The target is an anti-anti-sigma factor from Pseudonocardia sp. MH-G8.

Target sequence: MSSTHVGDAVVVSLTGVVDMLTAPRLLPAVDDCVTDGRCTLLAVDLRQVTFLASAGLVALMDVREFAEGRGLPFRVVTGDNRRVLRPFEITGIGRAVTVCGSMSEALSAPGRSGS

Starting nanobody, numbered sequentially: QVQLQESGGGLEQPGGSLRLSCATSGVPLSRLFVGWYRQAPGKQRELVATFLSPDFAQYADFVEGRFTISRDNAKNTVYLQMNGLRPEDTAVYYCHALRIRTRRYGYYDYWGQGTQVTVSS

A model of the two together, with the target as the first chain:
């Protein structure tokens, strides 16, 4: 798990297995990165995830709640990663978060856009 | 709170079978995300099998179709059927439960004490 800034966006990237042993690190890492800077967009990059268990799904929902509480747009980058898309389909969580097919899509529009 | 008690471990030959059980209490099993983890000597604990939803199980790649997770909500018991056992399956096997209902940033997770599985050659 790593984090970086792309302009005003914070990008947190997960790799490998996201389960009860790794997922609990996600929200603290997001909190640290967002508190550290002037963040206008939060993206979680799942393109390198090889296994997404229920603990990972819970952690993503916690991050969504965290972002909503701060008025911070939140996006999940999946690309074509079936190891993520299949769990999203089975659980319906893909309808609860904003899913992007690429990082450029995730970063192309601020969350405050619209009317 | 939720309590987990594993049983069914033991010594087995390569190619043998074992059935692990995890008795749960405190919260109905139907409200928990449950799974099995293992820890071999000198290694980190790793996921073996888990339920993604009540009707859908996931398995680590190393399982290779040899293990089956199941549950009986009426008995509040989770099972791991282990077939085709190999020496590398030697580990302490832990039952894990995640409570699905959380408030804003909270959730609860629980571990059993573990049951030893030893596969000799």
């Amino acid at each position: 798990m790593s984090s970086t800034h792309v302009g005003d966006a914070v990008v947190v990237s997960l790799t490998g297995v996201v389960d009860m042993l790794t997922a609990p690190r996600l929200l603290p890492a997001v909190d640290d990165c967002v508190t550290d800077g002037r963040c206008t967009l939060l993206a979680v990059d799942l393109r390198q995830v090889t296994f997404l268990a229920s603990a990972g799904l819970v952690a993503l929902m916690d991050v969504r709640e965290f972002a909503e509480g701060r008025g911070l747009p939140f996006r999940v980058v999946t690309g074509d990663n079936r190891r993520v898309l299949r769990p999203f389909e089975i659980t319906g969580i893909g309808r609860a978060v904003t899913v992007c097919g690429s990082m450029s899509e995730a970063l192309s529009a601020p969350g405050r856009s619209g009317s | 709170q939720v309590q987990l008690q594993e049983s069914g471990g033991g010594l087995e030959q390569p190619g043998g079978s074992l059935r692990l059980s995890c008795a749960t209490s405190g919260v109905p099993l139907s409200r928990l995300f449950v799974g099995w983890y293992r820890q071999a000597p000198g290694k980190q604990r790793e996921l073996v099998a888990t339920f993604l939803s009540p009707d859908f199980a996931q398995y680590a790649d190393f399982v290779e179709g040899r293990f089956t997770i199941s549950r009986d909500n009426a008995k509040n018991t989770v099972y791991l059927q282990m077939n085709g056992l190999r020496p590398e399956d030697t580990a302490v096997y832990y039952c894990h439960a995640l409570r699905i209902r959380t408030r804003r940033y909270g959730y609860y997770d629980y571990w059993g004490q573990g049951t030893q599985v030893t596969v000799s050659s």

All structures and outcomes here are computed predictions, not measurements.

The first mutant makes the substitution L52->I in the binder's CDR2, where leucine packs against target L57, P87, I90 and T91. With it in place, the binder is predicted to underperform the starting design, which remains the reference. Isoleucine trades target T91 for A53. Hydrogen bonds form to target D19 and S54, but binder Q58 loses one to the target's L52 backbone. Branching nearer the main chain may disturb the fit in this setting.

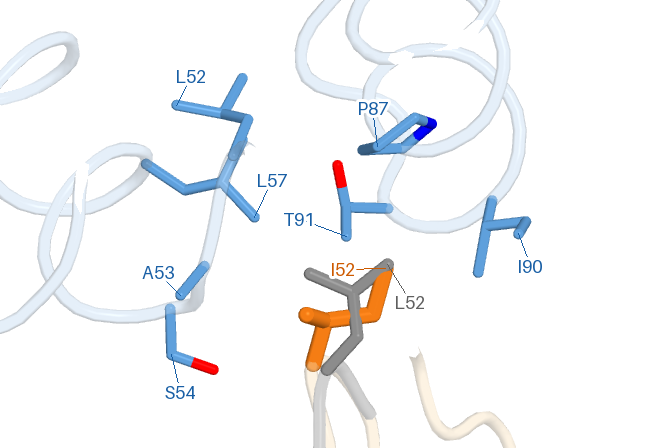
Binder L52->I near target L57, P87, I90 and T91, with the old side chain gray, the new one orange and target residues blue. Only one of the repeated predictions is pictured each time, with dashes for its possible hydrogen bonds; only those that persist from model to model count as bonds in the text.

S53->T changes a CDR2 serine that grazes target I90. Predicted binding surpasses that of the reference, and this mutant replaces it. Threonine lightly touches T91 too, while the backbones of binder F51 and L52 gain hydrogen bonds to target S54. The extra methyl group may help by settling the loop.

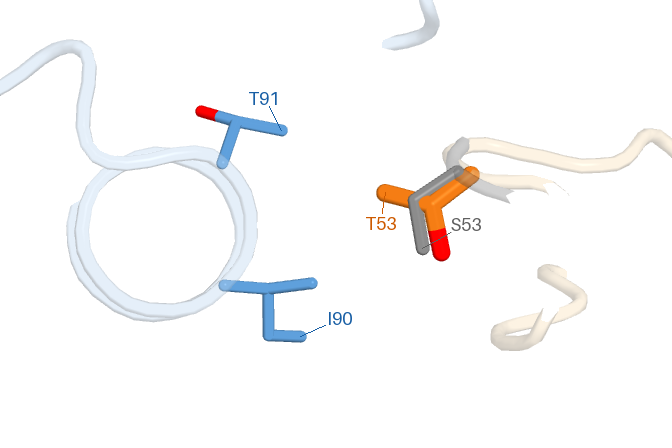
Binder S53->T beside target I90 and T91.

F56->R and Q58->N come together in CDR2. The phenylalanine lies against target R86 and I90, while the glutamine packs on target F51 and hydrogen-bonds to the target's L52 backbone. The pair is expected to make binding far worse, and no reliable complex emerges. A positive charge near R86 and a shorter reach at 58 are both plausible causes.

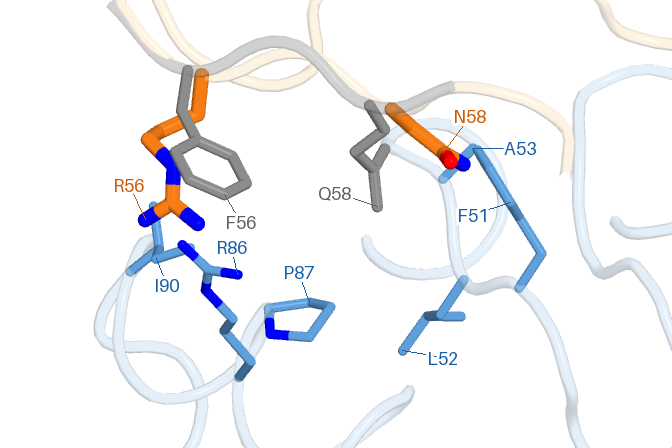
Binder F56->R and Q58->N, overlaid on the reference pose, near target F51, L52, R86 and I90.

L52->I returns, now with L98->F in CDR3. Binder L52 still meets target L57, P87, I90 and T91, and L98 touches A55. Carrying both substitutions, the binder is greatly improved in predicted binding and becomes the reference. I52 keeps these partners except I90, F98 spreads across target M20, S54, A55 and V58, and binder Y107 gains hydrogen bonds to the target backbone at A55 and A59. The ring probably fills a largely nonpolar space, though its effect is not tested alone.

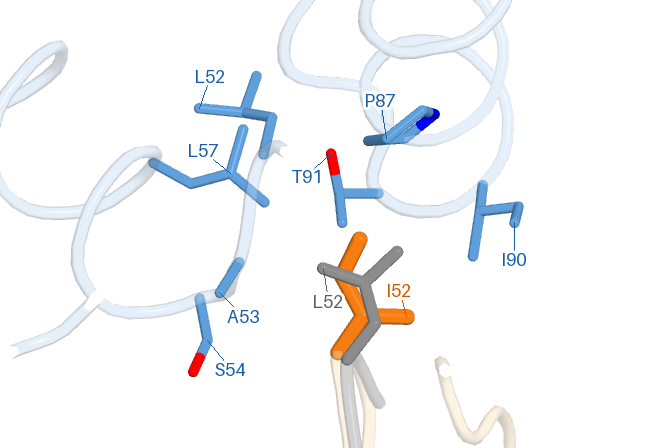
Binder L52->I among target L57, P87, I90 and T91.

Y59->M replaces a CDR2 tyrosine that only brushes target F51. The binder appears to match the reference in predicted binding, and the substitution is not kept. Methionine makes the same glancing contact, suggesting that the ring contributes little.

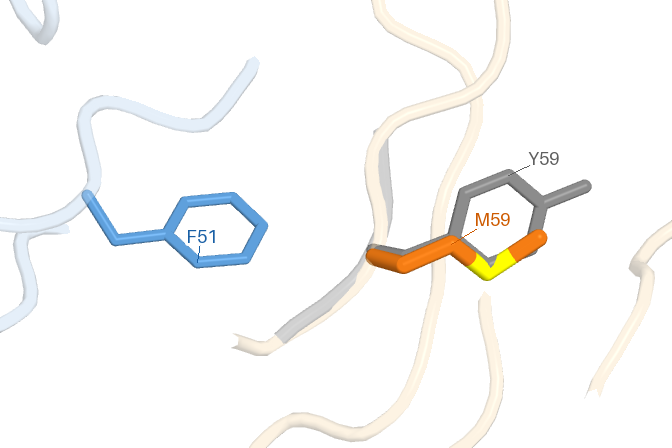
Binder Y59->M beside target F51.

The next mutant combines F33->Y in CDR1 with F51->G in CDR2. Binder F33 packs against target S54, which binder F51 just reaches. Modelled binding trails that of the reference. Y33 barely meets S54, G51 has no lasting contact, and binder I52 loses target L57. Glycine may leave CDR2 less well supported, but the two effects cannot be separated.

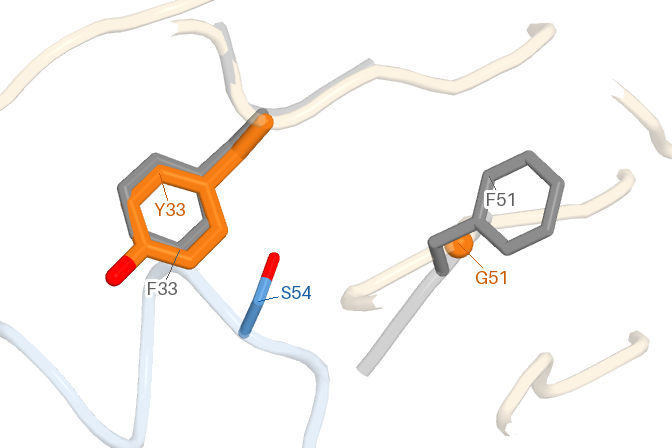
Binder F33->Y and F51->G near target S54.

Q58->N is now paired with I100->L in CDR3. The glutamine contacts target F51 and L52, and the isoleucine rests on target V58. The prediction is that the pair makes binding much worse. Both new residues keep their packing partners, but N58 lacks the hydrogen bond, and binder F33 and I52 lose target S54 and T91, respectively. Either substitution might shift how the binder sits.

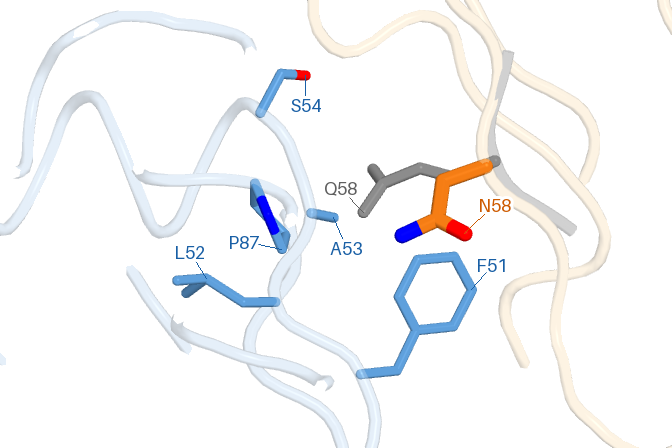
Binder Q58->N near target F51 and L52.

Y107->R alters a CDR3 tyrosine that packs against target M20, P24, A55 and V58 and hydrogen-bonds to the backbone of A55 and A59. Carrying it, the binder is severely impaired in predicted binding, with no dependable docking arrangement. This nonpolar patch probably cannot compensate for burying a charge.

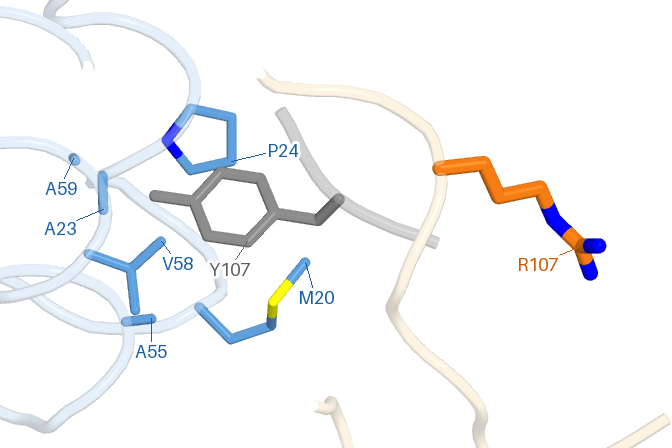
Binder Y107->R near target M20, P24, A55, V58 and A59.

F33->N removes the CDR1 ring that lies against target S54. With asparagine in place, the binder is expected to match the reference, which stands. Contact with S54 becomes faint, so that packing seems dispensable.

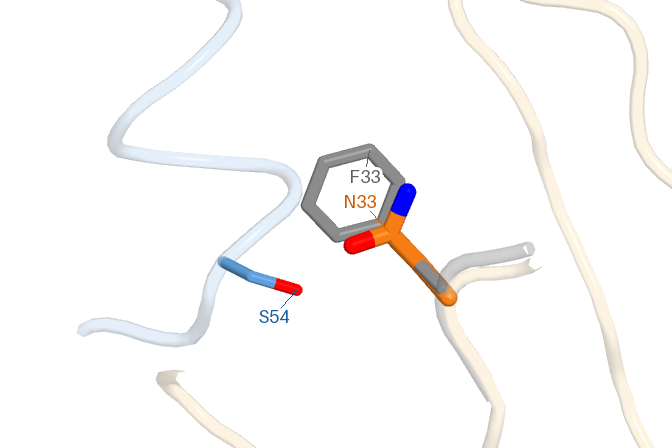
Binder F33->N beside target S54.

Q58->F replaces the binder glutamine that packs on target F51 and bonds to the target's L52 backbone. Computed binding falls short of the reference. The ring keeps target F51 and adds R86, P87 and I90, but cannot make the hydrogen bond. More contacts need not mean a better fit, and a rigid, bulky group may sit awkwardly here.

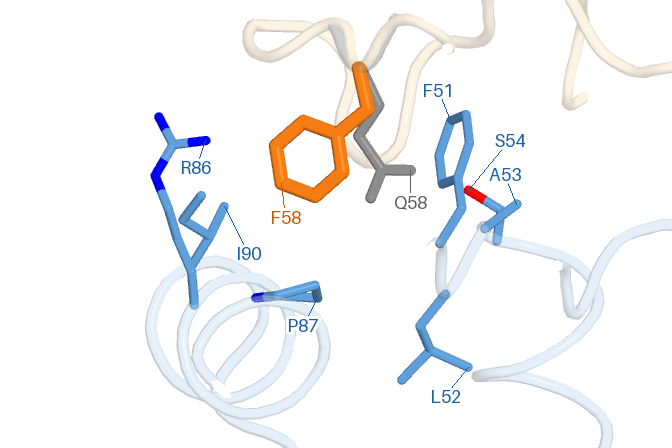
Binder Q58->F near target F51, L52, R86, P87 and I90.

Q58->M changes that same glutamine, alongside D109->I at a CDR3 aspartate touching target M20. The pair makes no clear difference to predicted binding and is not carried forward. I109 still meets M20, while M58 packs on target F51 and P87 without the hydrogen bond. A flexible chain of glutamine's length may suffice at 58, unless I109 is offsetting a loss.

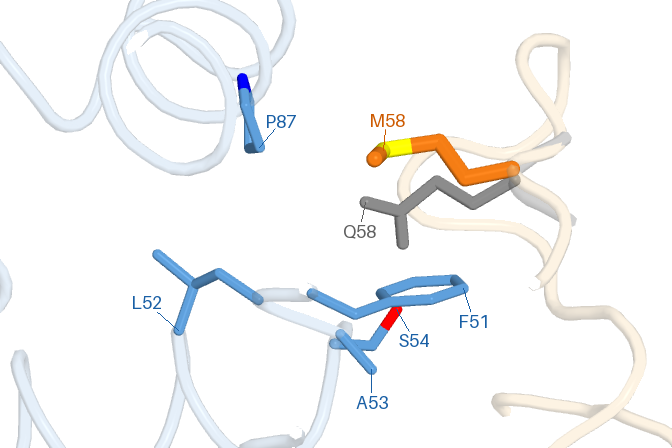
Binder Q58->M near target F51, L52 and P87.

Y107->M revisits the binder tyrosine lying across target M20, P24, A55, V58 and A59. The mutant is essentially unchanged in predicted binding, so the reference keeps tyrosine. Methionine retains M20, A55 and V58 but makes neither hydrogen bond. Set beside the arginine result, this suggests that nonpolar packing matters more here than the hydroxyl.

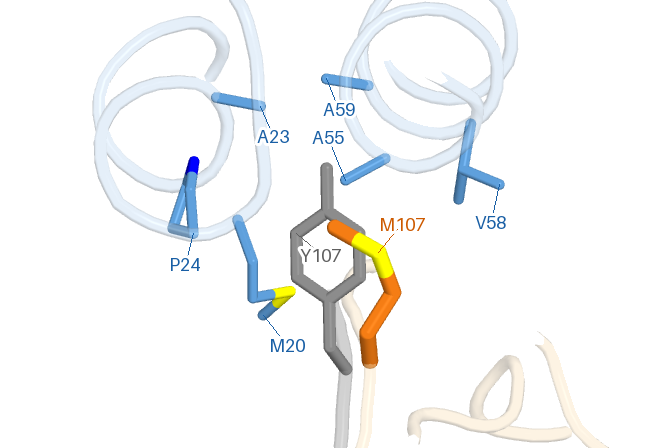
Binder Y107->M near target M20, P24, A55, V58 and A59.

Y105->R and G106->N alter neighbours in CDR3. The tyrosine covers target L27, D62, E65 and F66, and the glycine's backbone hydrogen-bonds to D62. With both in place, the binder is predicted to underperform the reference by a wide margin. R105 keeps only L27 despite the nearby acidic residues, and N106 makes no stable contact. The lost ring, a reshaped loop or both could be responsible.

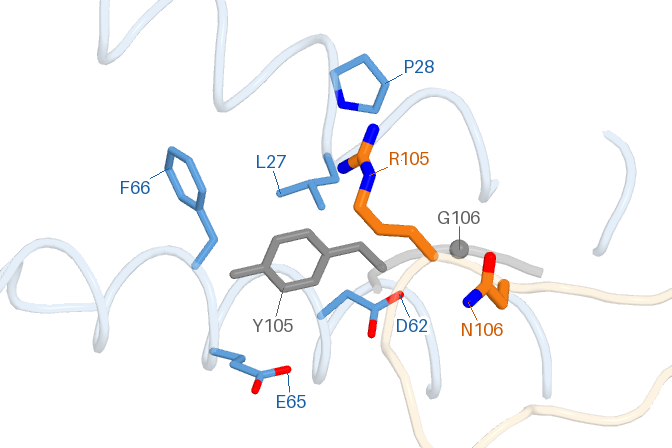
Binder Y105->R and G106->N near target L27, D62, E65 and F66.

F33->H puts a smaller, polar ring where binder F33 meets target S54. Predicted binding resembles that of the reference, which is retained. Histidine only skims S54, while binder I52 picks up target A53 and S54. As with asparagine, the position appears tolerant.

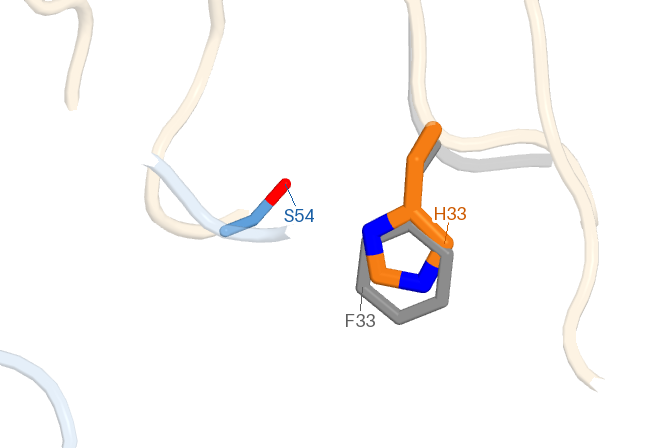
Binder F33->H beside target S54.

H96->Y and G106->H change two CDR3 residues, the histidine packed against target M20 and the glycine bonded to target D62. Together they are expected to make binding far worse. Y96 still touches M20, but H106 loses D62, binder Y105 loses target E65, and binder Y107 loses its hydrogen bond to A55. Losses clustered around 106 suggest a distorted loop, although Y96 may contribute.

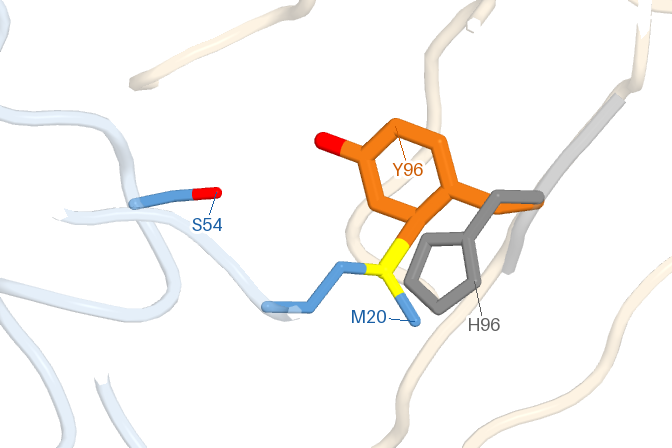
Binder H96->Y near target M20 and S54.

F51->V in CDR2 accompanies G106->L in CDR3. Binder F51 grazes target S54, and G106 supplies the backbone bond to target D62. Carrying both, the binder is heavily impaired in predicted binding and has no convincing placement on the target. The loop may need glycine's small size or backbone freedom, though valine could also undermine CDR2.

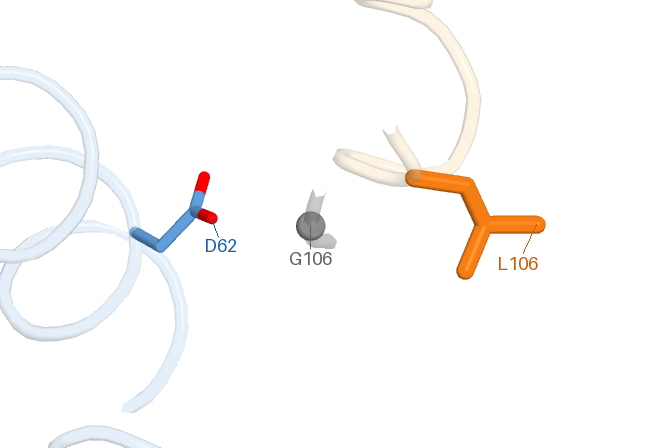
Binder G106->L, overlaid on the reference pose, beside target D62.

F98->R and Y105->H replace two CDR3 aromatics, the first touching target M20, S54, A55 and V58, the second L27, D62, E65 and F66. The binder is predicted to fall far below the reference, and the complex cannot be modelled with confidence. Arginine would bring charge into a mostly nonpolar site and histidine would cover less surface, so either could be at fault.

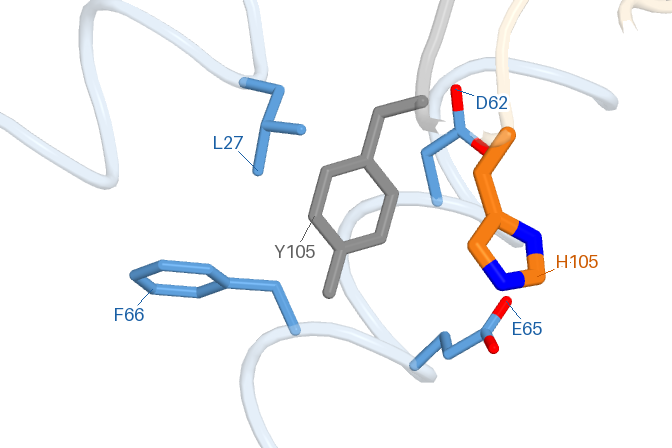
Binder Y105->H, overlaid on the reference pose, near target L27, D62, E65 and F66.

Y59->E puts an acid in place of the CDR2 tyrosine that brushes target F51. Modelled binding resembles that of the reference, and the substitution is not adopted. Glutamate touches target F51 just as lightly, consistent with a peripheral position.

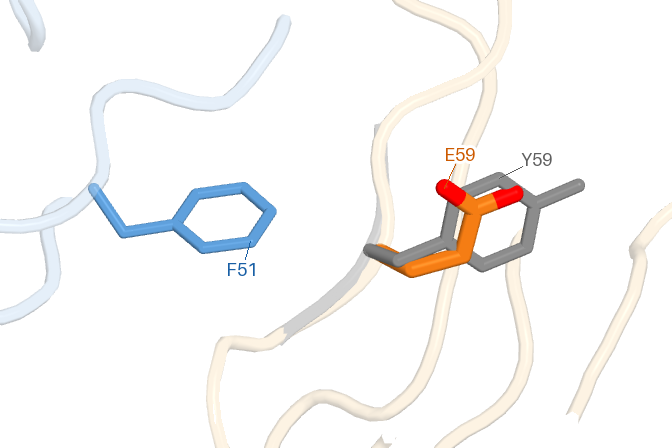
Binder Y59->E beside target F51.

The best design overall carries L52->I, S53->T and L98->F, and is predicted to bind far better than the starting nanobody.

Its sequence is: QVQLQESGGGLEQPGGSLRLSCATSGVPLSRLFVGWYRQAPGKQRELVATFITPDFAQYADFVEGRFTISRDNAKNTVYLQMNGLRPEDTAVYYCHAFRIRTRRYGYYDYWGQGTQVTVSS

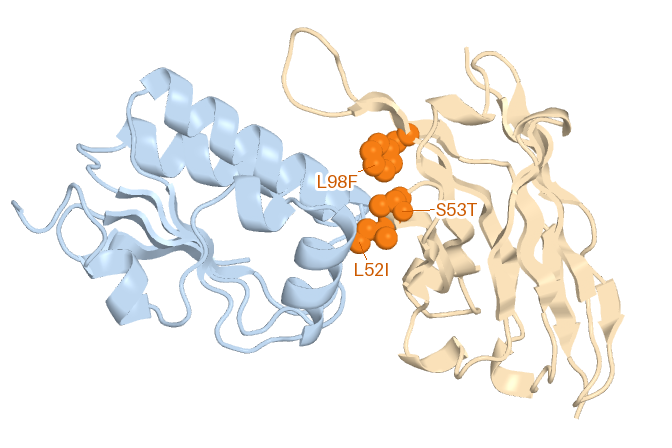
The final complex, with the target pale blue, the binder pale orange and side chains that differ from the start as orange spheres.

The predictions favor a binder that covers target M20, A55 and V58 with large, uncharged side chains: phenylalanine at 98, and tyrosine or methionine at 107. They favor keeping binder Y105 against target L27 and F66, and G106 bonded to D62, although these two are only changed in pairs with other substitutions. In CDR2, the preferred design has threonine at 53, an aliphatic residue at 52 facing target L57, P87 and T91, and F56 against I90. Isoleucine at 52 fares well only in the company of T53 and F98. Position 58 suits glutamine, or perhaps methionine, beside target F51.

The binder's framework contributes as well, though it is never varied: Y37, L47 and W111 contact the target's D19 to L21 stretch, and D61 forms a salt bridge with target R83. Binder positions 33 and 59 accept polar replacements with little predicted effect. The models argue against arginine at 107 and phenylalanine at 58. Less certainly, since the evidence comes from paired substitutions, they also disfavor arginine at 56, 98 or 105, asparagine at 58, a smaller residue at 51 and any side chain at 106.